Interface changes in a nanobody designed against a bacterial DUF433-containing protein

Target, a bacterial protein containing DUF433: MQFEDYFYFFEDEIRLKGHRIWIDDVVNYYHQGYSPEQIASEFPGLKLEVLYATIAYYLHNQAQIDAYITQLKAWRERQYQTARTNSMMHRLRERVQRSP

Starting nanobody: QVQLVESGGGSVQPGESLRLSCQASGRLSSIKVVAWYRQAPGKQRELVARIRSSGDIAYGDSAWGRFTISRDNTRNTVYLQMTSLNVEDTAVYYCNGFRLDVSGGPTLLEYWGRGTQVTVSS

Computed backbone of the complex, before any changes:
């Protein structure tokens, strides 16, 4: 069994298999100094095996996952800003219907 | 290994149309997000359009109502159909994609094409 067996890798996301929890959610708590047991208490229904596998995977690939989380945050910010701009500009630029 | 190569740029007059192509050297399905960006001289690179492998599409304000993004996995190509072009659309257009590689640990691999020039002038 490989660490990767505990995750769904979908597009740019890494989700804990069987849960609606992403690796960056777990890592963020870990960075705040939460113990594994404290992290488990934040996610009702999270299997302890999955949590410990997630932390082990993170520690084994710490530099890569920290870089991934940084890139993911930057990418999400670009998409969020684009969506806000689209809404604002669309409302301000009301399309004028052309008549023949 | 995946390389993205843009084509279809050129010089046109206001009101005309162009279709840009972004061809992948590997299987396009291995790239999970494909986007078009553009950069005019002295300006920041801005999102024009994106299409996910799921088919989800988003457009930047500059493209809304005028441009259409599509993908053809059998030709390993993503297209940007541009209509009603104006002088403000003059820029270098770049193809961009992401792939999550998990071999040897998770790495978000980003790919950029070299760009194709679009010039709109009377």
């Amino acid at each position: 069994m490989q660490f990767e067996d505990y995750f769904y890798f979908f597009e740019d996301e890494i989700r804990l298999k069987g849960h609606r929890i992403w690796i960056d959610d777990v890592v963020n708590y870990y960075h705040q100094g939460y113990s594994p047991e404290q992290i488990a208490s934040e996610f009702p229904g999270l299997k302890l095996e999955v949590l410990y596998a997630t932390i082990a995977y993170y520690l084994h690939n710490q530099a890569q996952i920290d870089a991934y989380i940084t890139q993911l945050k930057a990418w999400r910010e670009r998409q969020y800003q684009t969506a806000r701009t689209n809404s604002m500009m669309h409302r301000l630029r009301e399309r004028v219907q052309r008549s023949p | 290994q995946v390389q993205l190569v843009e084509s279809g740029g050129g010089s046109v007059q206001p009101g005309e149309s162009l279709r840009l192509s972004c061809q992948a050297s590997g299987r396009l399905s291995s790239i999970k997000v494909v986007a078009w960006y553009r950069q005019a001289p002295g300006k920041q690179r801005e999102l024009v359009a994106r299409i996910r492998s799921s088919g989800d599409i988003a457009y930047g304000d500059s493209a809304w109502g005028r441009f259409t993004i599509s993908r053809d996995n059998t030709r390993n190509t993503v297209y940007l159909q541009m209509t009603s072009l104006n002088v403000e659309d003059t820029a270098v257009y770049y193809c961009n994609g992401f792939r999550l590689d998990v071999s040897g640990g998770p790495t978000l691999l980003e790919y950029w094409g070299r760009g194709t020039q679009v010039t709109v002038s009377s």

The site comprised an acidic target loop (Glu11, Asp12), its flanking strands and a helical surface bearing Gln64, Tyr68 and Trp75. The nanobody's CDR1 and CDR2 loops faced the acidic residues, while CDR3 lay along the helical surface. All structures and binding effects described here were computed, not measured. Each mutant was compared with its parent, the best nanobody up to that point.

The first mutant carried glutamate in place of Lys32, a CDR1 residue that rested against target Glu11. It ranked lower than the parent. No reliable pose emerged, but repulsion between the new carboxylate and the acidic loop was a plausible cause.

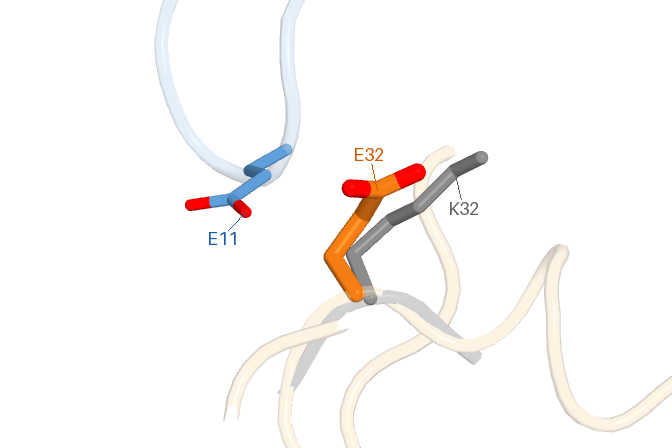
Glutamate in place of Lys32, overlaid on the parent's pose near target Glu11, with the old side chain gray, the new one orange and target residues blue. Only one of the repeated predictions is pictured each time, with dashes for its possible hydrogen bonds; a bond that most other predictions lack is treated as absent in the text.

Asparagine was tried in place of Ser53, which hydrogen-bonded to target Glu11 from CDR2. Computed binding was essentially unchanged, and the parent was retained. Asn53 made a backbone hydrogen bond with Glu11, suggesting that either small polar residue could serve.

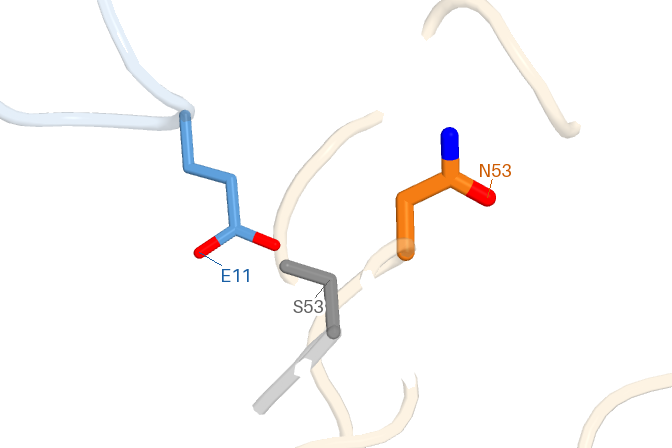
Asparagine in place of Ser53, beside target Glu11.

A CDR3 mutant had lysine in place of Phe98, which lay against target Trp75, and proline in place of Gly104, which made a backbone hydrogen bond with target Gln64. The pair was predicted to be harmless but was not kept. Lys98 still touched Trp75 and formed a salt bridge with target Asp12. Pro104 lost the Gln64 bond, but neighboring Gly105 took it over, perhaps compensating.

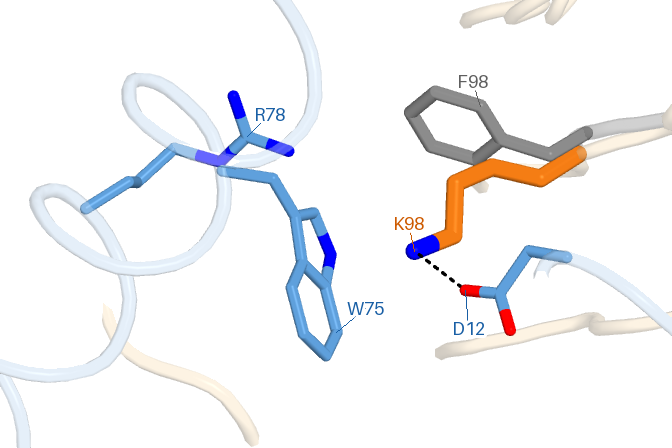
Lysine in place of Phe98, with target Asp12, Trp75 and Arg78.

Glycine in place of Arg52 was combined with proline in place of Ser53. The arginine had formed salt bridges with target Glu11 and Asp12 and touched Trp75, while the serine bonded to Glu11. Computed binding went down. The complex could not be modelled with confidence; lost charge pairing or an altered CDR2 backbone may have been responsible.

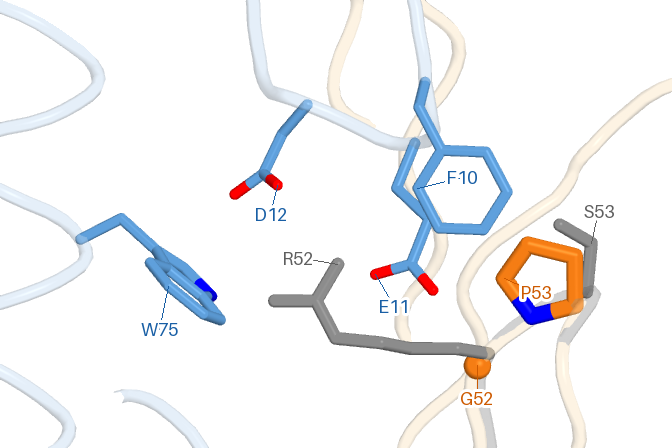
Glycine in place of Arg52 and proline in place of Ser53, with target Phe10, Glu11, Asp12 and Trp75.

Alanine was then put in place of Lys32, which touched target Glu11. This mutant was superior by the score and became the parent. Ala32 still touched Glu11, so a positive charge appeared unnecessary here. The contacts did not explain the gain, since none was added.

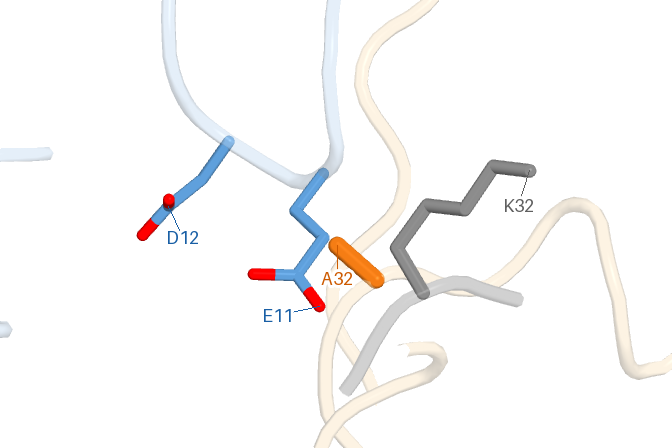
Alanine in place of Lys32, with target Glu11 and Asp12.

The next mutant had leucine in place of Arg52, the partner of both acidic loop residues, and valine in place of Ser54, which touched target Phe10 and hydrogen-bonded to Glu11. It ranked far lower and gave no dependable pose. Aliphatic side chains probably left the target's carboxylates without polar partners.

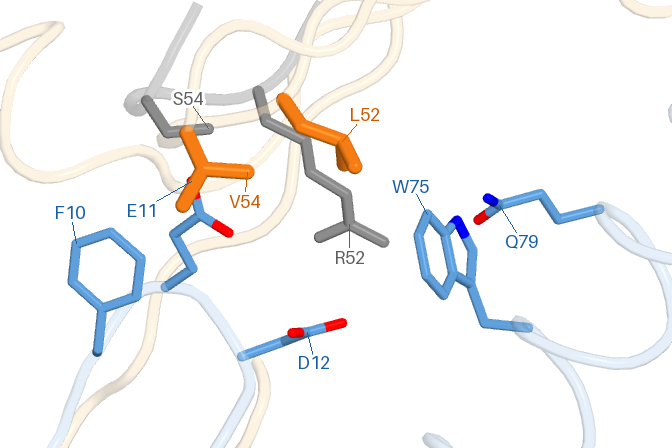
Leucine in place of Arg52 and valine in place of Ser54, overlaid on the parent's pose near target Phe10, Glu11, Asp12 and Trp75.

Glycine in place of Ser54 accompanied tyrosine in place of Gly104; the old residues bonded to target Glu11 and Gln64, respectively. The mutant ranked level with the parent, which was retained. Both positions kept their backbone hydrogen bonds, suggesting that the Ser54 hydroxyl was dispensable and that position 104 had room for a ring.

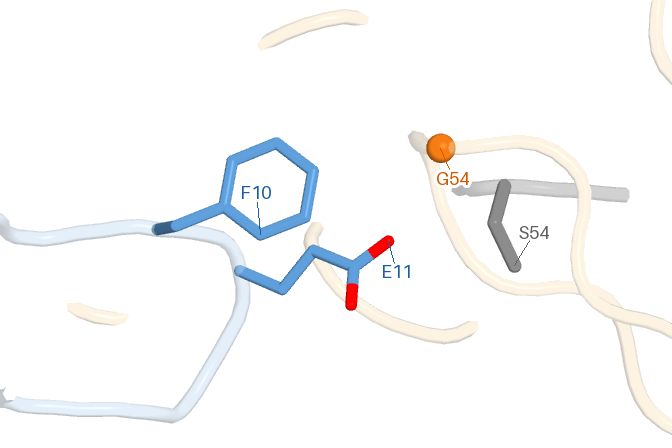
Glycine in place of Ser54, with target Phe10 and Glu11.

Phenylalanine was tried in place of Leu108, a CDR3 residue that contacted target Asp12 and Gln71. The change was predicted to be harmless and was not adopted. The ring lay against target Tyr68, Gln71 and Trp75, but the Asp12 contact and a backbone hydrogen bond with Gln71 disappeared, possibly an even trade.

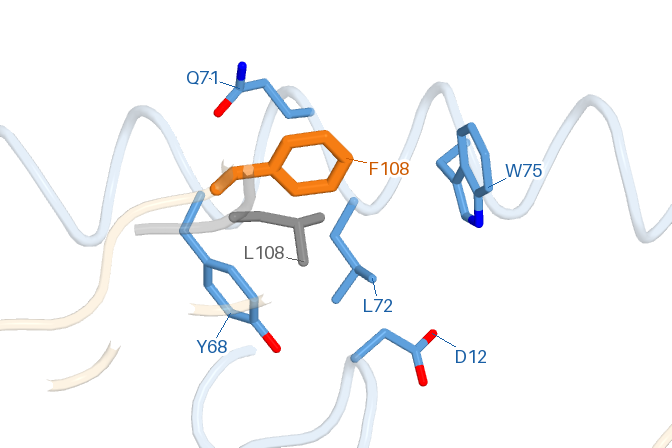
Phenylalanine in place of Leu108, with target Asp12, Tyr68, Gln71, Leu72 and Trp75.

Another CDR3 mutant carried isoleucine in place of Val102, which leaned on target Phe9, and phenylalanine in place of Gly105, which only grazed target Tyr57, Asn61 and Gln64. It was far inferior by the score, and its pose was uncertain. A ring at position 105 may have crowded the helix or distorted the loop, although neither change was tested alone.

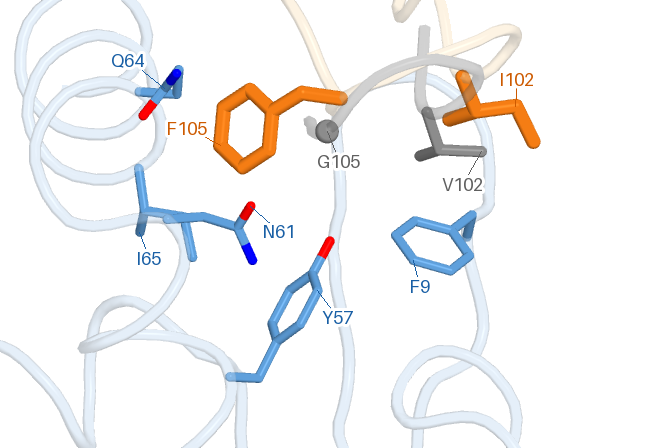
Isoleucine in place of Val102 and phenylalanine in place of Gly105, with target Phe9, Tyr57, Asn61 and Gln64.

Leucine in place of Arg52 was next paired with phenylalanine in place of Ser53, both old residues being polar partners of target Glu11. Computed binding went down sharply, with no trustworthy pose. All three mutants lacking Arg52 had fared poorly, which pointed to its salt bridges, though each carried a second change.

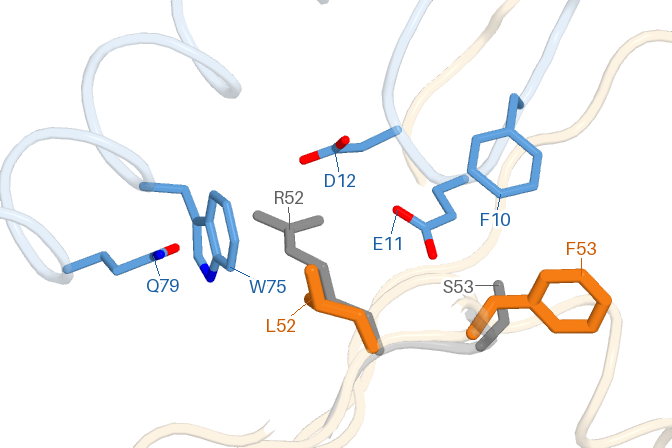
Leucine in place of Arg52 and phenylalanine in place of Ser53, overlaid on the parent's pose near target Phe10, Glu11, Asp12 and Trp75.

Isoleucine in place of Val33, which touched target Trp75 from CDR1, came with leucine in place of Ala58, a CDR2 residue without a consistent target contact. The pair was predicted to be helpful and was carried forward. Ile33 reached target Asp12 as well as Trp75, and Leu58 nestled against target Tyr80, Ala83 and His90. Elsewhere, nanobody Arg50, Arg52 and Asp61 gained polar contacts with target Gln79, Glu94 and Thr82, respectively. The larger nonpolar side chains probably filled unused space and widened the interface.

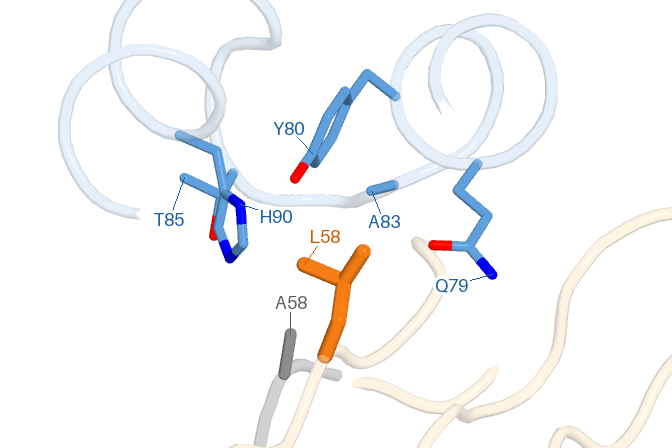
Leucine in place of Ala58, with target Gln79, Tyr80, Ala83, Thr85 and His90.

Tyrosine was put in place of Ser54, which bonded to target Glu11, and histidine in place of Gly105, which brushed target Asn61 and Gln64. Together they were predicted to be harmful. Tyr54 touched target Phe10 and Glu11 without the serine's hydrogen bonds. His105 bonded to Asn61, but nanobody Gly104 and Thr107 lost their bonds to Gln64, and Pro106 left target Ile14. Added bulk may have disturbed either loop.

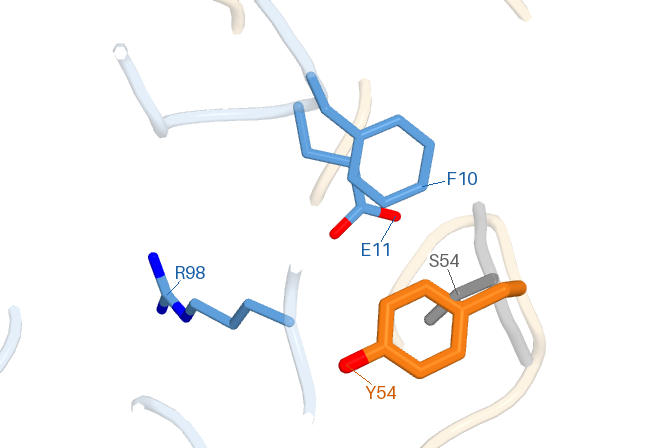
Tyrosine in place of Ser54, with target Phe10, Glu11 and Arg98.

Serine in place of Leu58, which sat against target Tyr80, Ala83 and His90, was combined with histidine in place of Gly104, a backbone partner of target Gln64. The mutant ranked lower. His104 kept that bond, whereas Ser58 made no lasting contact and nanobody Asp61 lost hydrogen bonds to target Thr82 and Arg84. Removal of the leucine's nonpolar surface was the likelier cause.

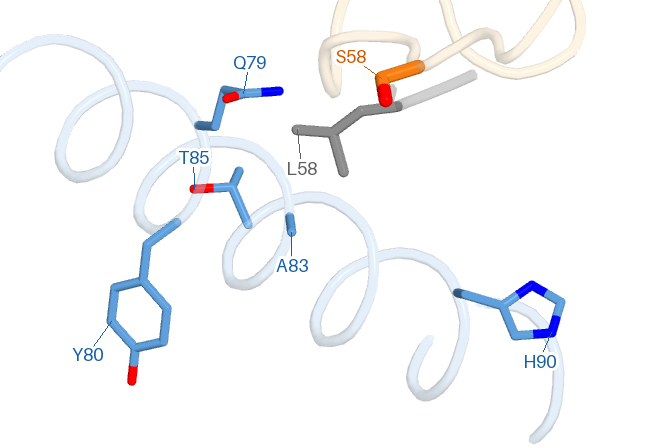
Serine in place of Leu58, with target Gln79, Tyr80, Ala83, Thr85 and His90.

Leucine in place of Phe98, which lay on target Trp75, was tried with asparagine in place of Gly104, which bonded to target Gln64. Computed binding went up, and this mutant became the parent. Both contacts persisted. Nanobody Leu108 gained target Tyr68 and Leu72 while losing its bond to Gln71, Ser54 regained target Phe10, and Leu100 left target Phe9. CDR3 may have settled more snugly on the helix, but neither change could be credited alone.

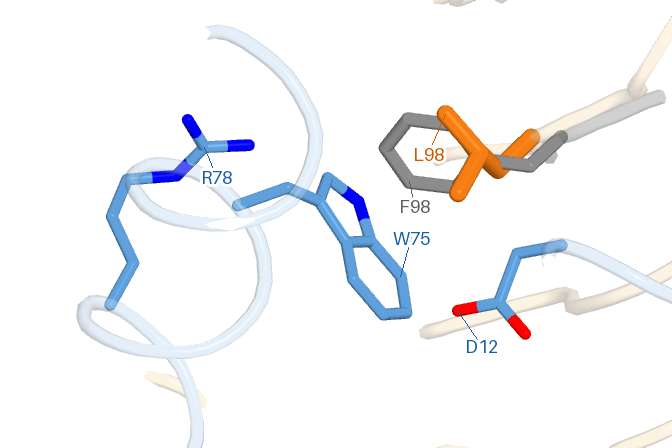
Leucine in place of Phe98, with target Asp12, Trp75 and Arg78.

Aspartate was put in place of Ser30, a CDR1 residue with no persistent target contact. The ranking barely moved, and the parent stayed. Asp30 also found no partner, and was probably too distant for its charge to matter.

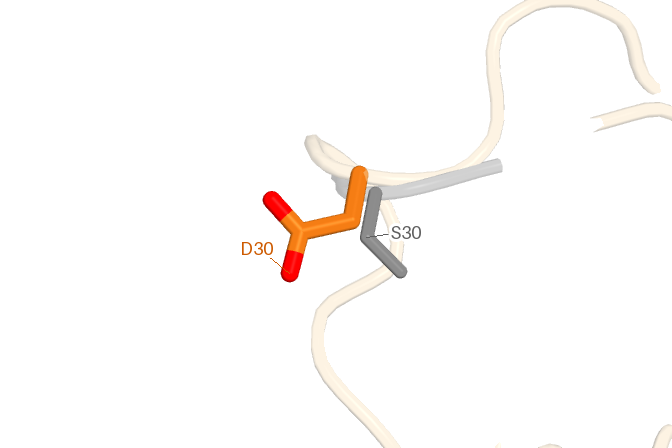
Aspartate in place of Ser30, with no target residue near enough to be drawn.

Lysine in place of Ala32, which touched target Glu11, was combined with asparagine in place of Asp101, a CDR3 residue lacking a stable contact. The pair was predicted to be harmless and was not kept. Lys32 and neighboring Ile33 touched Glu11, while Asn101 remained unengaged. Alanine's earlier advantage may have depended on context, or the second change may have offset its loss.

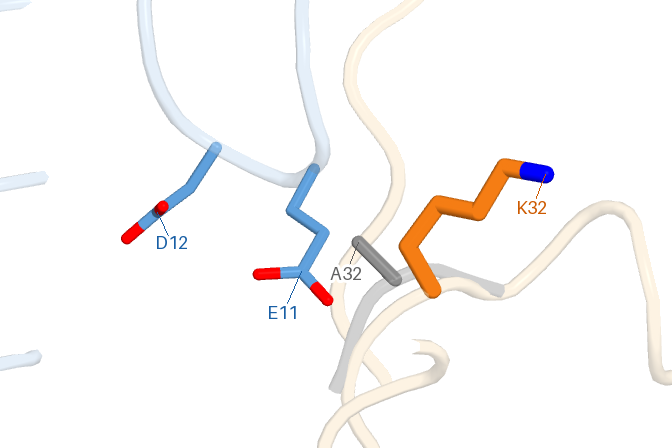
Lysine in place of Ala32, with target Glu11 and Asp12.

The best design ranked far higher than the start and had a confidently predicted interface. It carried alanine in place of Lys32, isoleucine in place of Val33, leucine in place of both Ala58 and Phe98, and asparagine in place of Gly104.

Its sequence was: QVQLVESGGGSVQPGESLRLSCQASGRLSSIAIVAWYRQAPGKQRELVARIRSSGDILYGDSAWGRFTISRDNTRNTVYLQMTSLNVEDTAVYYCNGLRLDVSNGPTLLEYWGRGTQVTVSS

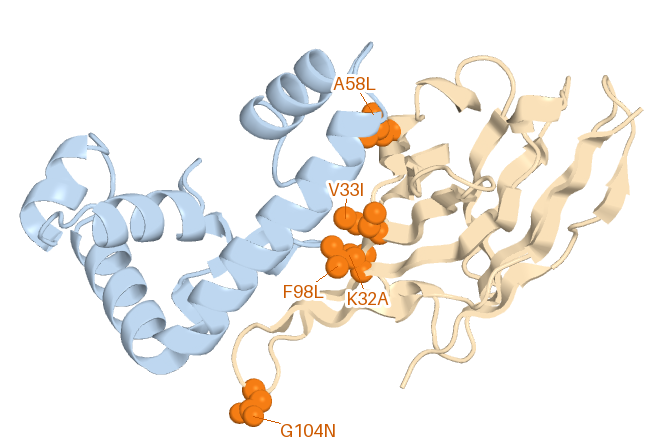
The whole final complex, with the target pale blue, the nanobody pale orange and side chains differing from the start as orange spheres.

Overall, the predictions favored a binder that met the target's acidic loop with Arg52 and small residues capable of hydrogen bonding at 53 and 54. They favored aliphatic side chains at binder positions 33 and 98 against target Trp75, and at 58 against target Tyr80, Ala83 and His90, although these were only tested in paired changes. In CDR3, nonpolar Leu100, Val102, Pro106 and Leu108 covered the strand and helix surfaces, while Thr107 and the backbone at the tolerant position 104 held target Gln64. The predictions argued against an acidic residue at binder position 32 and, less directly, against removing Arg52, putting bulky hydrophobic residues at 53 or 54, shrinking Leu58 or replacing Gly105 with a ring.